# Residue replacements in a minibinder against a SoxS family protein

The target was a SoxS family regulatory protein from Yersiniaceae.

Target sequence: MTNKEEFQLSIVINVLAWLDENITQGLTIHSIAEYSGYSHWHLQRIFKKYTGVTLGSYISKRQLYFAALDLLGQEKDIVLVAMKYGYESQQTFTRAFKSRLRVNPGRVKRFTPTQAEDFTQQTLKKMFALNAPVKRFNNIPDIGLAA

Starting binder sequence: SQEMSEEEFFDYMHKKIDVFREAIEQGDENAFEILLDIIRDFSKYVKSKNKYESKAVKEVLPLLLKAFRELFSQ

Predicted complex (target, then binder):
Amino acid sequence: MTNKEEFQLSIVINVLAWLDENITQGLTIHSIAEYSGYSHWHLQRIFKKYTGVTLGSYISKRQLYFAALDLLGQEKDIVLVAMKYGYESQQTFTRAFKSRLRVNPGRVKRFTPTQAEDFTQQTLKKMFALNAPVKRFNNIPDIGLAA
Amino acid sequence: SQEMSEEEFFDYMHKKIDVFREAIEQGDENAFEILLDIIRDFSKYVKSKNKYESKAVKEVLPLLLKAFRELFSQ
């Protein structure tokens, strides 16, 4: 690898590490680009070059993953969960959540312990594992994720 | 807290990457979280050493790239 490629890859790796630590900070492509020191266009290009997935798709999946964990836990207010993970409204959040996770967020917060465990094992843990050998998580509708 | 040497970091990362690859081979549903933990450890090492150009970083980066693509691609 060239020095330029090594630097680009290390930026992408640092963005990945930073994203989980900051998943509740109103993440946008622009805020992540500021952290990286790259323009939002350039960051999106190198992120896909080195990870094979779009930055927007990745952010959306991580946000919905953590939102689901909150709803399974103690976060009973769907509006607050939606805002916590950067959604402009409950309606937008509910649509994205249902599209990705195949269940309404209101249903998830009413799961019994057995249903919660089944959902975690069969859906949440497989969100990213199903992506490894098969290209199922590509083409999340909105790359921008912008508010 | 004590910082790892470059050799210790390289060996540590190789061991964790081997664990990740075993998880992929066995279809372990936790493979993605294992990889993210590896990425987090790498990022902490690079930041603590302020050494993006170290030999250990150069040798680990291609392994992380390959691991990430194994998870998200073919």

All structures and binding outcomes here were computed, not measured.

## Design 1: E29→Q, S43→L, S73→I

Binder loop residue E29 formed a salt bridge with target K126. S43 in helix 2 grazed target N14 and A17, and S73 in the tail grazed target N131. With all three replaced, the design scored below the start, which remained the current lead.

Q29 lay against target K125 and K126 without a salt bridge, L43 met target N14, and I73 met target Y50. The binder shifted, separating its I39 from target A17 and its F68 from target T51. These losses may have outweighed the gains, though no single replacement could be blamed.

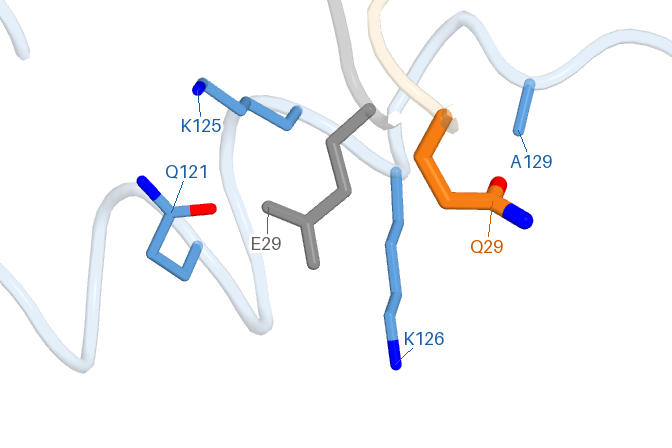
E29→Q, with the old side chain in gray, the new one in orange, and target Q121, K125, K126 and A129 in blue. Only one of the repeated predictions is pictured each time, with dashes for its possible hydrogen bonds; the text goes by what most predictions agree on, which may be fewer bonds.

## Design 2: L61→F, L64→N

In binder helix 3, L61 rested on target L9 and L64 on target I13. Predicted affinity was far lower after this pair of replacements. The binder could not be placed reliably, so its new contacts were unknown. A bulkier ring, a polar amide or both may have disrupted a hydrophobic patch that suited leucine.

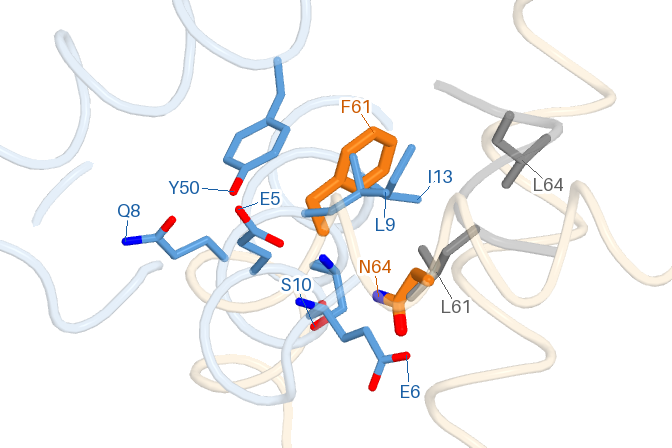
L61→F and L64→N laid onto the earlier pose, near target L9, S10, I13 and Y50.

## Design 3: M13→I

The binder's M13, in helix 1, had no consistent contact with the target. Isoleucine there gave a far better predicted binder, which became the current lead.

The new residue made no stable target contact either, but the pose moved. Binder S43, K47 and V60 gained contacts with target I13, N14 and I143, respectively, while binder E29 left target K126 and binder I39 left target A17. The stiffer, branched side chain probably acted indirectly, adjusting how the binder's helices fitted together.

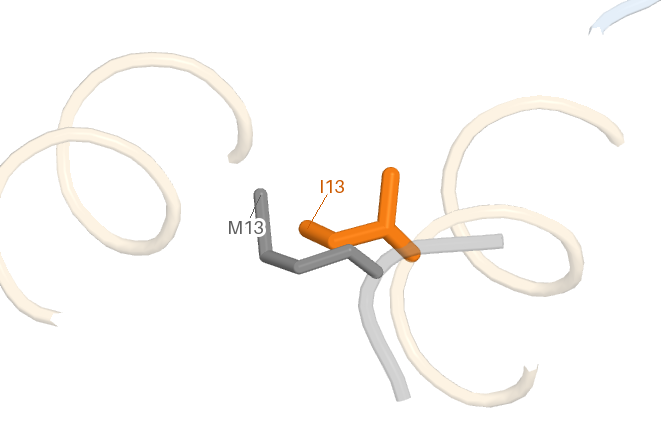
M13→I, with no target residue near enough to be drawn.

## Design 4: L36→M

L36 in binder helix 2 only skimmed target D20, Y58 and R62. The methionine version underperformed the current lead in silico. M36 reached target L16, a reasonable hydrophobic pairing, so the contacts did not explain the decline.

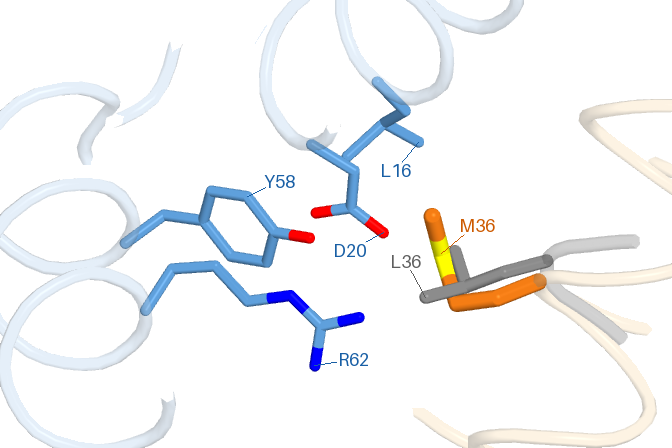
L36→M among target L16, D20, Y58 and R62.

## Design 5: F20→V, F32→W, R69→T

Each binder helix received one replacement. F20 had touched target I140, F32 had nestled against target Y58, R62 and F128, and R69 had lain on target T51 and G52. The design scored far below the current lead.

The binder adopted a different pose, in which V20 and T69 had no lasting partners. W32 kept target Y58 and F128 but exchanged target R62 for L16. Shortening two contacting side chains while enlarging a third plausibly spoiled the fit, although their effects were not separated.

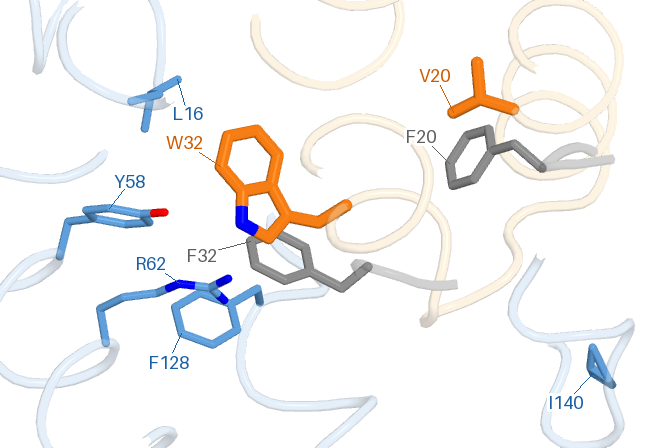
F32→W and F20→V with target L16, Y58, R62, F128 and I140.

## Design 6: R69→G

This replacement removed the helix 3 side chain that lay against target T51 and G52. Predicted affinity was essentially unchanged, and the current lead stayed.

G69 only brushed target T51 and V53. Binder R21, I24 and Y52 picked up target F137, L130 and E6, respectively, while binder L65 lost target L9. The arginine seemed dispensable, perhaps because other contacts compensated.

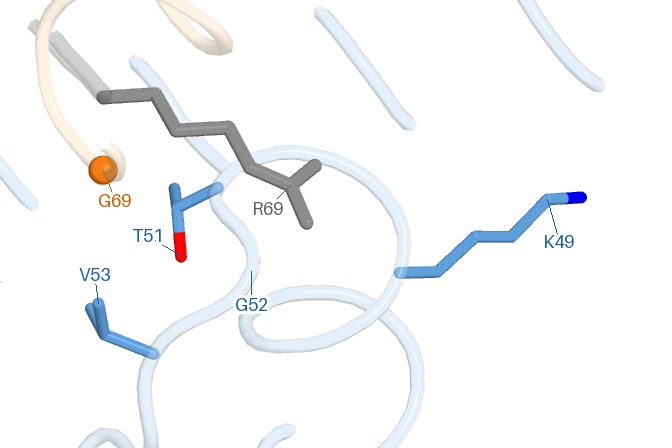
R69→G beside target K49, T51, G52 and V53.

## Design 7: R69→L

The same binder arginine, next to target T51 and G52, became leucine. This made a far poorer predicted binder than the current lead.

L69 kept target T51, but the pose shifted. Binder I39 regained target A17, whereas binder S43, K47 and K58 came away from target I13, N14 and E6. Since glycine had been tolerated, losing the charge was an unlikely cause. More probably, accommodating a branched side chain pulled distant contacts out of alignment.

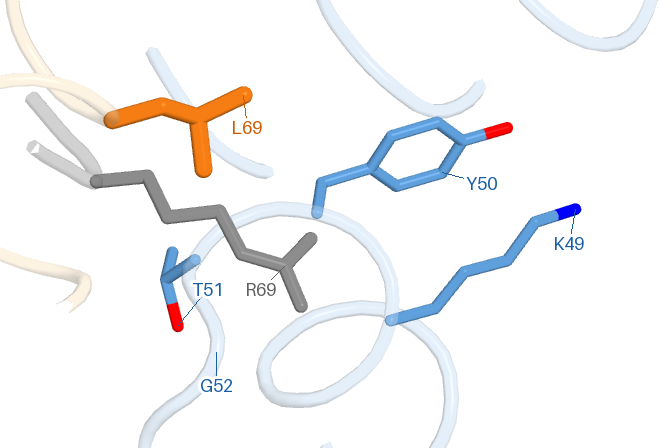
R69→L beside target K49, Y50, T51 and G52.

## Design 8: L63→V

In binder helix 3, L63 leaned on target P141. Valine scored about level with the current lead and was not kept. V63 touched both I140 and P141 of the target, while binder S43 lost target I13. This target loop apparently accepted either aliphatic side chain.

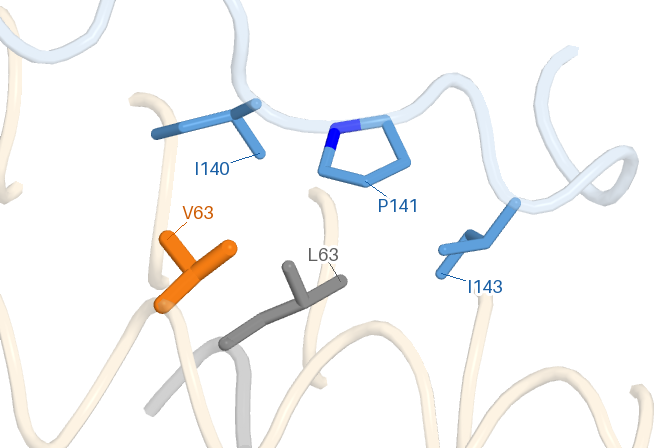
L63→V near target I140, P141 and I143.

## Design 9: F32→L, E33→R, L65→V

In binder helix 2, F32 contacted target Y58, R62 and F128, and E33 formed a salt bridge with target R62 while lying near the like-charged target D20. L65 in helix 3 covered target L9, V12, I13 and Y50. In silico, the triple replacement underperformed the current lead by a wide margin.

L32 merely grazed target L130, R33 had no settled partner, and V65 retained only target Y50. In the shifted pose, binder R69 gained a hydrogen bond to the target K49 backbone, but binder K47 lost target N14 and Y35. Smaller hydrophobic residues and a positive charge near target R62 could each have contributed.

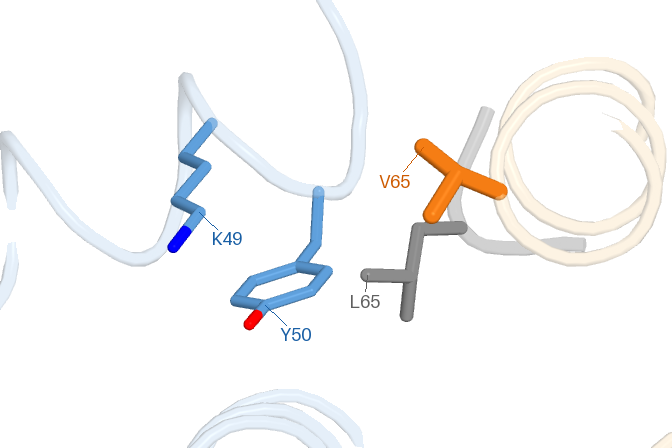
L65→V near target K49 and Y50, with the old binder laid onto the new pose.

## Design 10: E29→P, L36→M, P62→K

Binder loop residue E29 formed a salt bridge with target K125, L36 skimmed target D20, Y58 and R62, and P62 in helix 3 touched target M1 and L9. The combination scored above the current lead, and all three replacements were carried forward.

P29 rested on target K125, M36 on target L16 and K62 on target M1. Binder N30 gained a hydrogen bond to target K125 and binder H14 reached target I143, although binder R40 approached the like-charged target R62, and binder S43 and L61 lost target I13 and L9. Proline may have stiffened the loop, and removing one from helix 3 may have eased strain. L36→M had been unfavorable alone, so the benefit presumably depended on one or both of its companions.

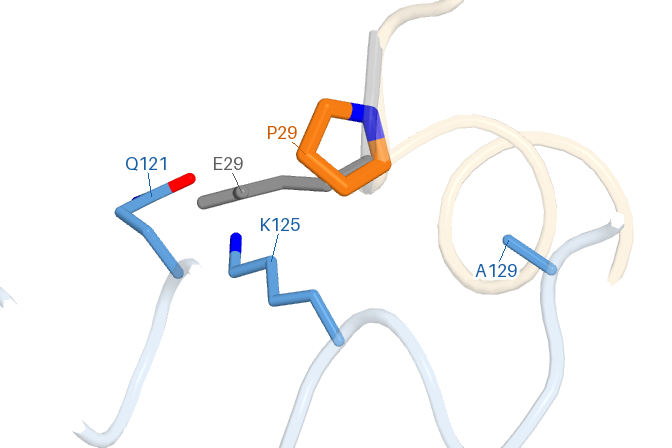
E29→P near target Q121, K125 and A129, with the old binder laid onto the new pose.

## Design 11: K66→R, L71→E, F72→Y

Along binder helix 3, K66 lightly touched target R136 and F137, and L71 skirted target F128, A129, L130 and V134. F72 sat against target V53, Y58, K61 and F128. Predicted affinity came out lower than for the current lead.

R66 had no regular partner, E71 lay on target L130, and Y72 kept the same neighbors as phenylalanine. Putting a carboxylate or a hydroxyl in largely nonpolar surroundings may have carried a desolvation cost.

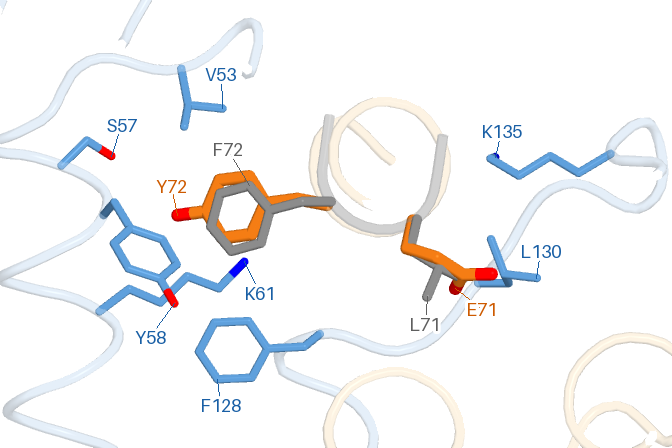
F72→Y and L71→E with target V53, Y58, K61, F128 and L130.

## Design 12: S73→N

S73, in the binder's tail, made no persistent target contact. The asparagine design performed on a par with the current lead in silico and was not adopted. N73 hydrogen-bonded to the backbone of target T51 and touched target G52, while binder R21 lost target I140. The new bond may have offered little over bonding to water.

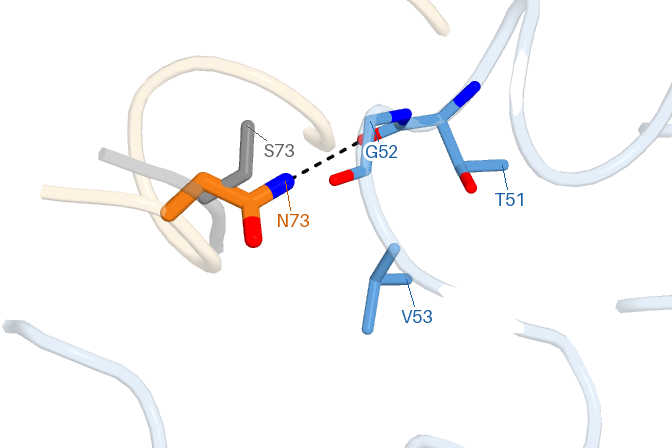
S73→N beside target T51, G52 and V53.

## Design 13: V60→A

V60 in binder helix 3 contacted target I143. Trimming it to alanine produced a poorer predicted binder than the current lead.

A60 no longer held the target, and the pose shifted. Binder F72 gained target T51, but binder H14, I17 and F20 lost target I143, I140 and F137. Valine's bulk probably helped seat the target's C-terminal stretch against binder helix 1.

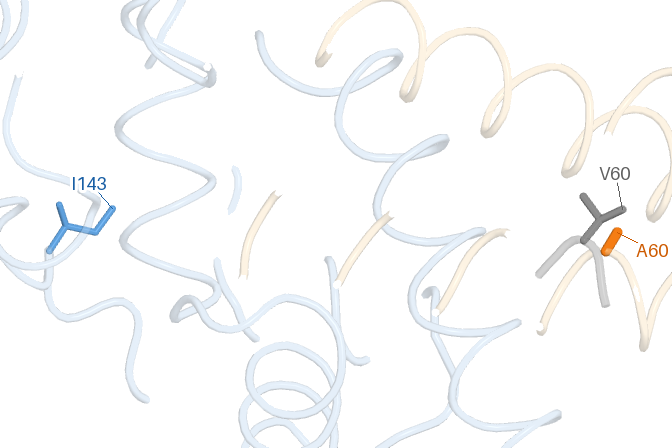
V60→A next to target I143.

## Design 14: K58→V, S73→N

K58 in binder helix 3 formed a salt bridge with target E6, while binder S73 had no stable partner. Together, these replacements outperformed the current lead in silico, and both were kept.

V58 still touched target E6, and N73 again bonded to the target T51 backbone and met target G52. Binder L61 and L71 gained contacts with target L9 and L130. Because S73→N alone had been neutral, the gain likely came from K58→V or from the pairing, with better hydrophobic packing perhaps outweighing the lost salt bridge.

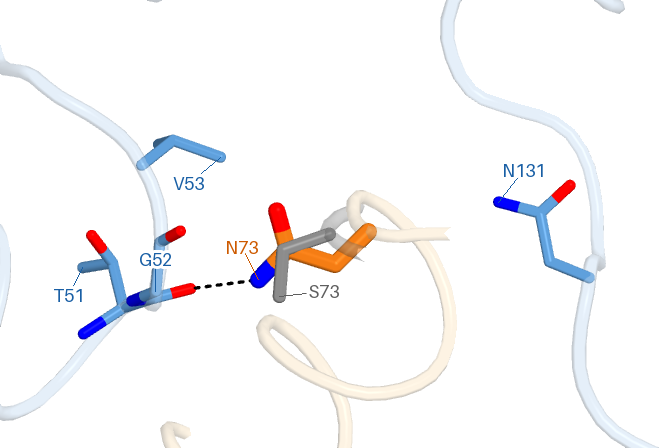
S73→N with target T51, G52, V53 and N131.

## Design 15: F42→H

F42 in binder helix 2 had touched target I13 at the start but had no dependable target contact in the current lead. With histidine there, predicted affinity was far lower.

H42 grazed target I13. Binder Y52 lost target F7 and S10, and binder N73 lost its bond to target T51. Such distant effects suggested that phenylalanine supported the binder's core in a way that a smaller, polar ring could not.

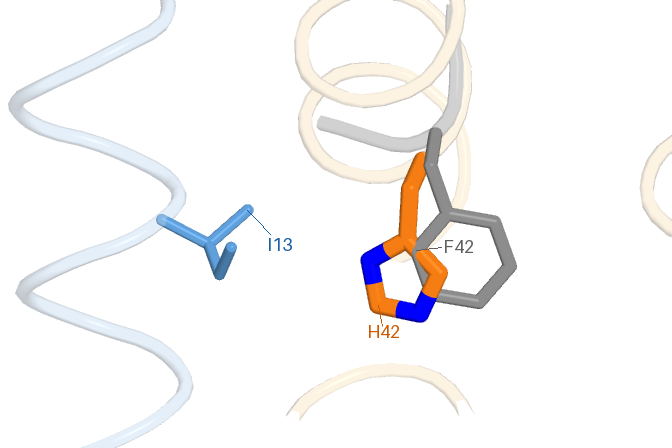
F42→H near target I13.

## Design 16: V58→T, F68→Y

Both replacements introduced hydroxyls into binder helix 3, where V58 touched target E6 and F68 lay against target L16, T51 and Y58. The result scored far below the current lead.

T58 made no sustained contact, Y68 kept target L16 and T51 but lost target Y58, and binder Y52 left target F7 and S10. Added polarity at either site, or crowding by the tyrosine, may have been responsible.

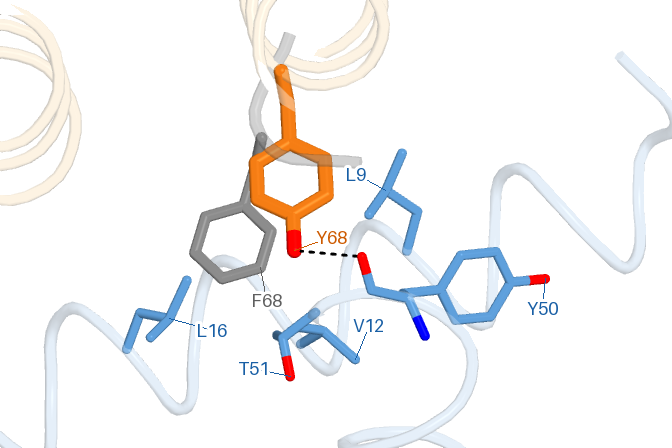
F68→Y near target L9, V12, L16, Y50 and T51, with the old binder laid onto the new pose.

## What the predictions favored

The best predicted binder was design 14, carrying M13→I, E29→P, L36→M, K58→V, P62→K and S73→N. It scored far above the start, and its interface was modelled with confidence.

Final binder sequence: SQEMSEEEFFDYIHKKIDVFREAIEQGDPNAFEILMDIIRDFSKYVKSKNKYESKAVVEVLKLLLKAFRELFNQ

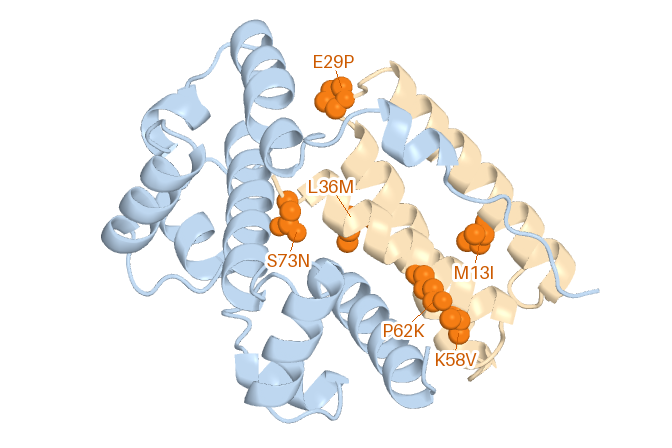
The final complex, with the target in pale blue, the binder in pale orange, and side chains that differ from the start as orange spheres.

The predictions favored a broad hydrophobic face. The binder's aliphatic I39, L61, L64 and L65 covered the target helix bearing L9, V12, I13 and L16, while its aromatic F32, F68 and F72 engaged the region around target Y58 and F128. Binder helix 1, V60 and L63 held the target's C-terminal stretch, with valine preferred over alanine at position 60. Polar contacts completed the interface, including salt bridges from binder E33, R40 and E70 to target R62, D20 and R136, respectively.

Binder residues without direct contacts mattered too: isoleucine was strongly preferred over methionine at 13, and phenylalanine over histidine at 42. Valine at 58 was favored alongside N73. Position 63 tolerated valine, and position 69 tolerated glycine but not leucine.

The predictions disfavored designs that shrank the main hydrophobic residues, made them polar or reversed the charge of binder E33, although most of that evidence came from combined replacements. An added contact alone did not reliably raise predicted affinity, and the fit of the whole binder appeared to matter more.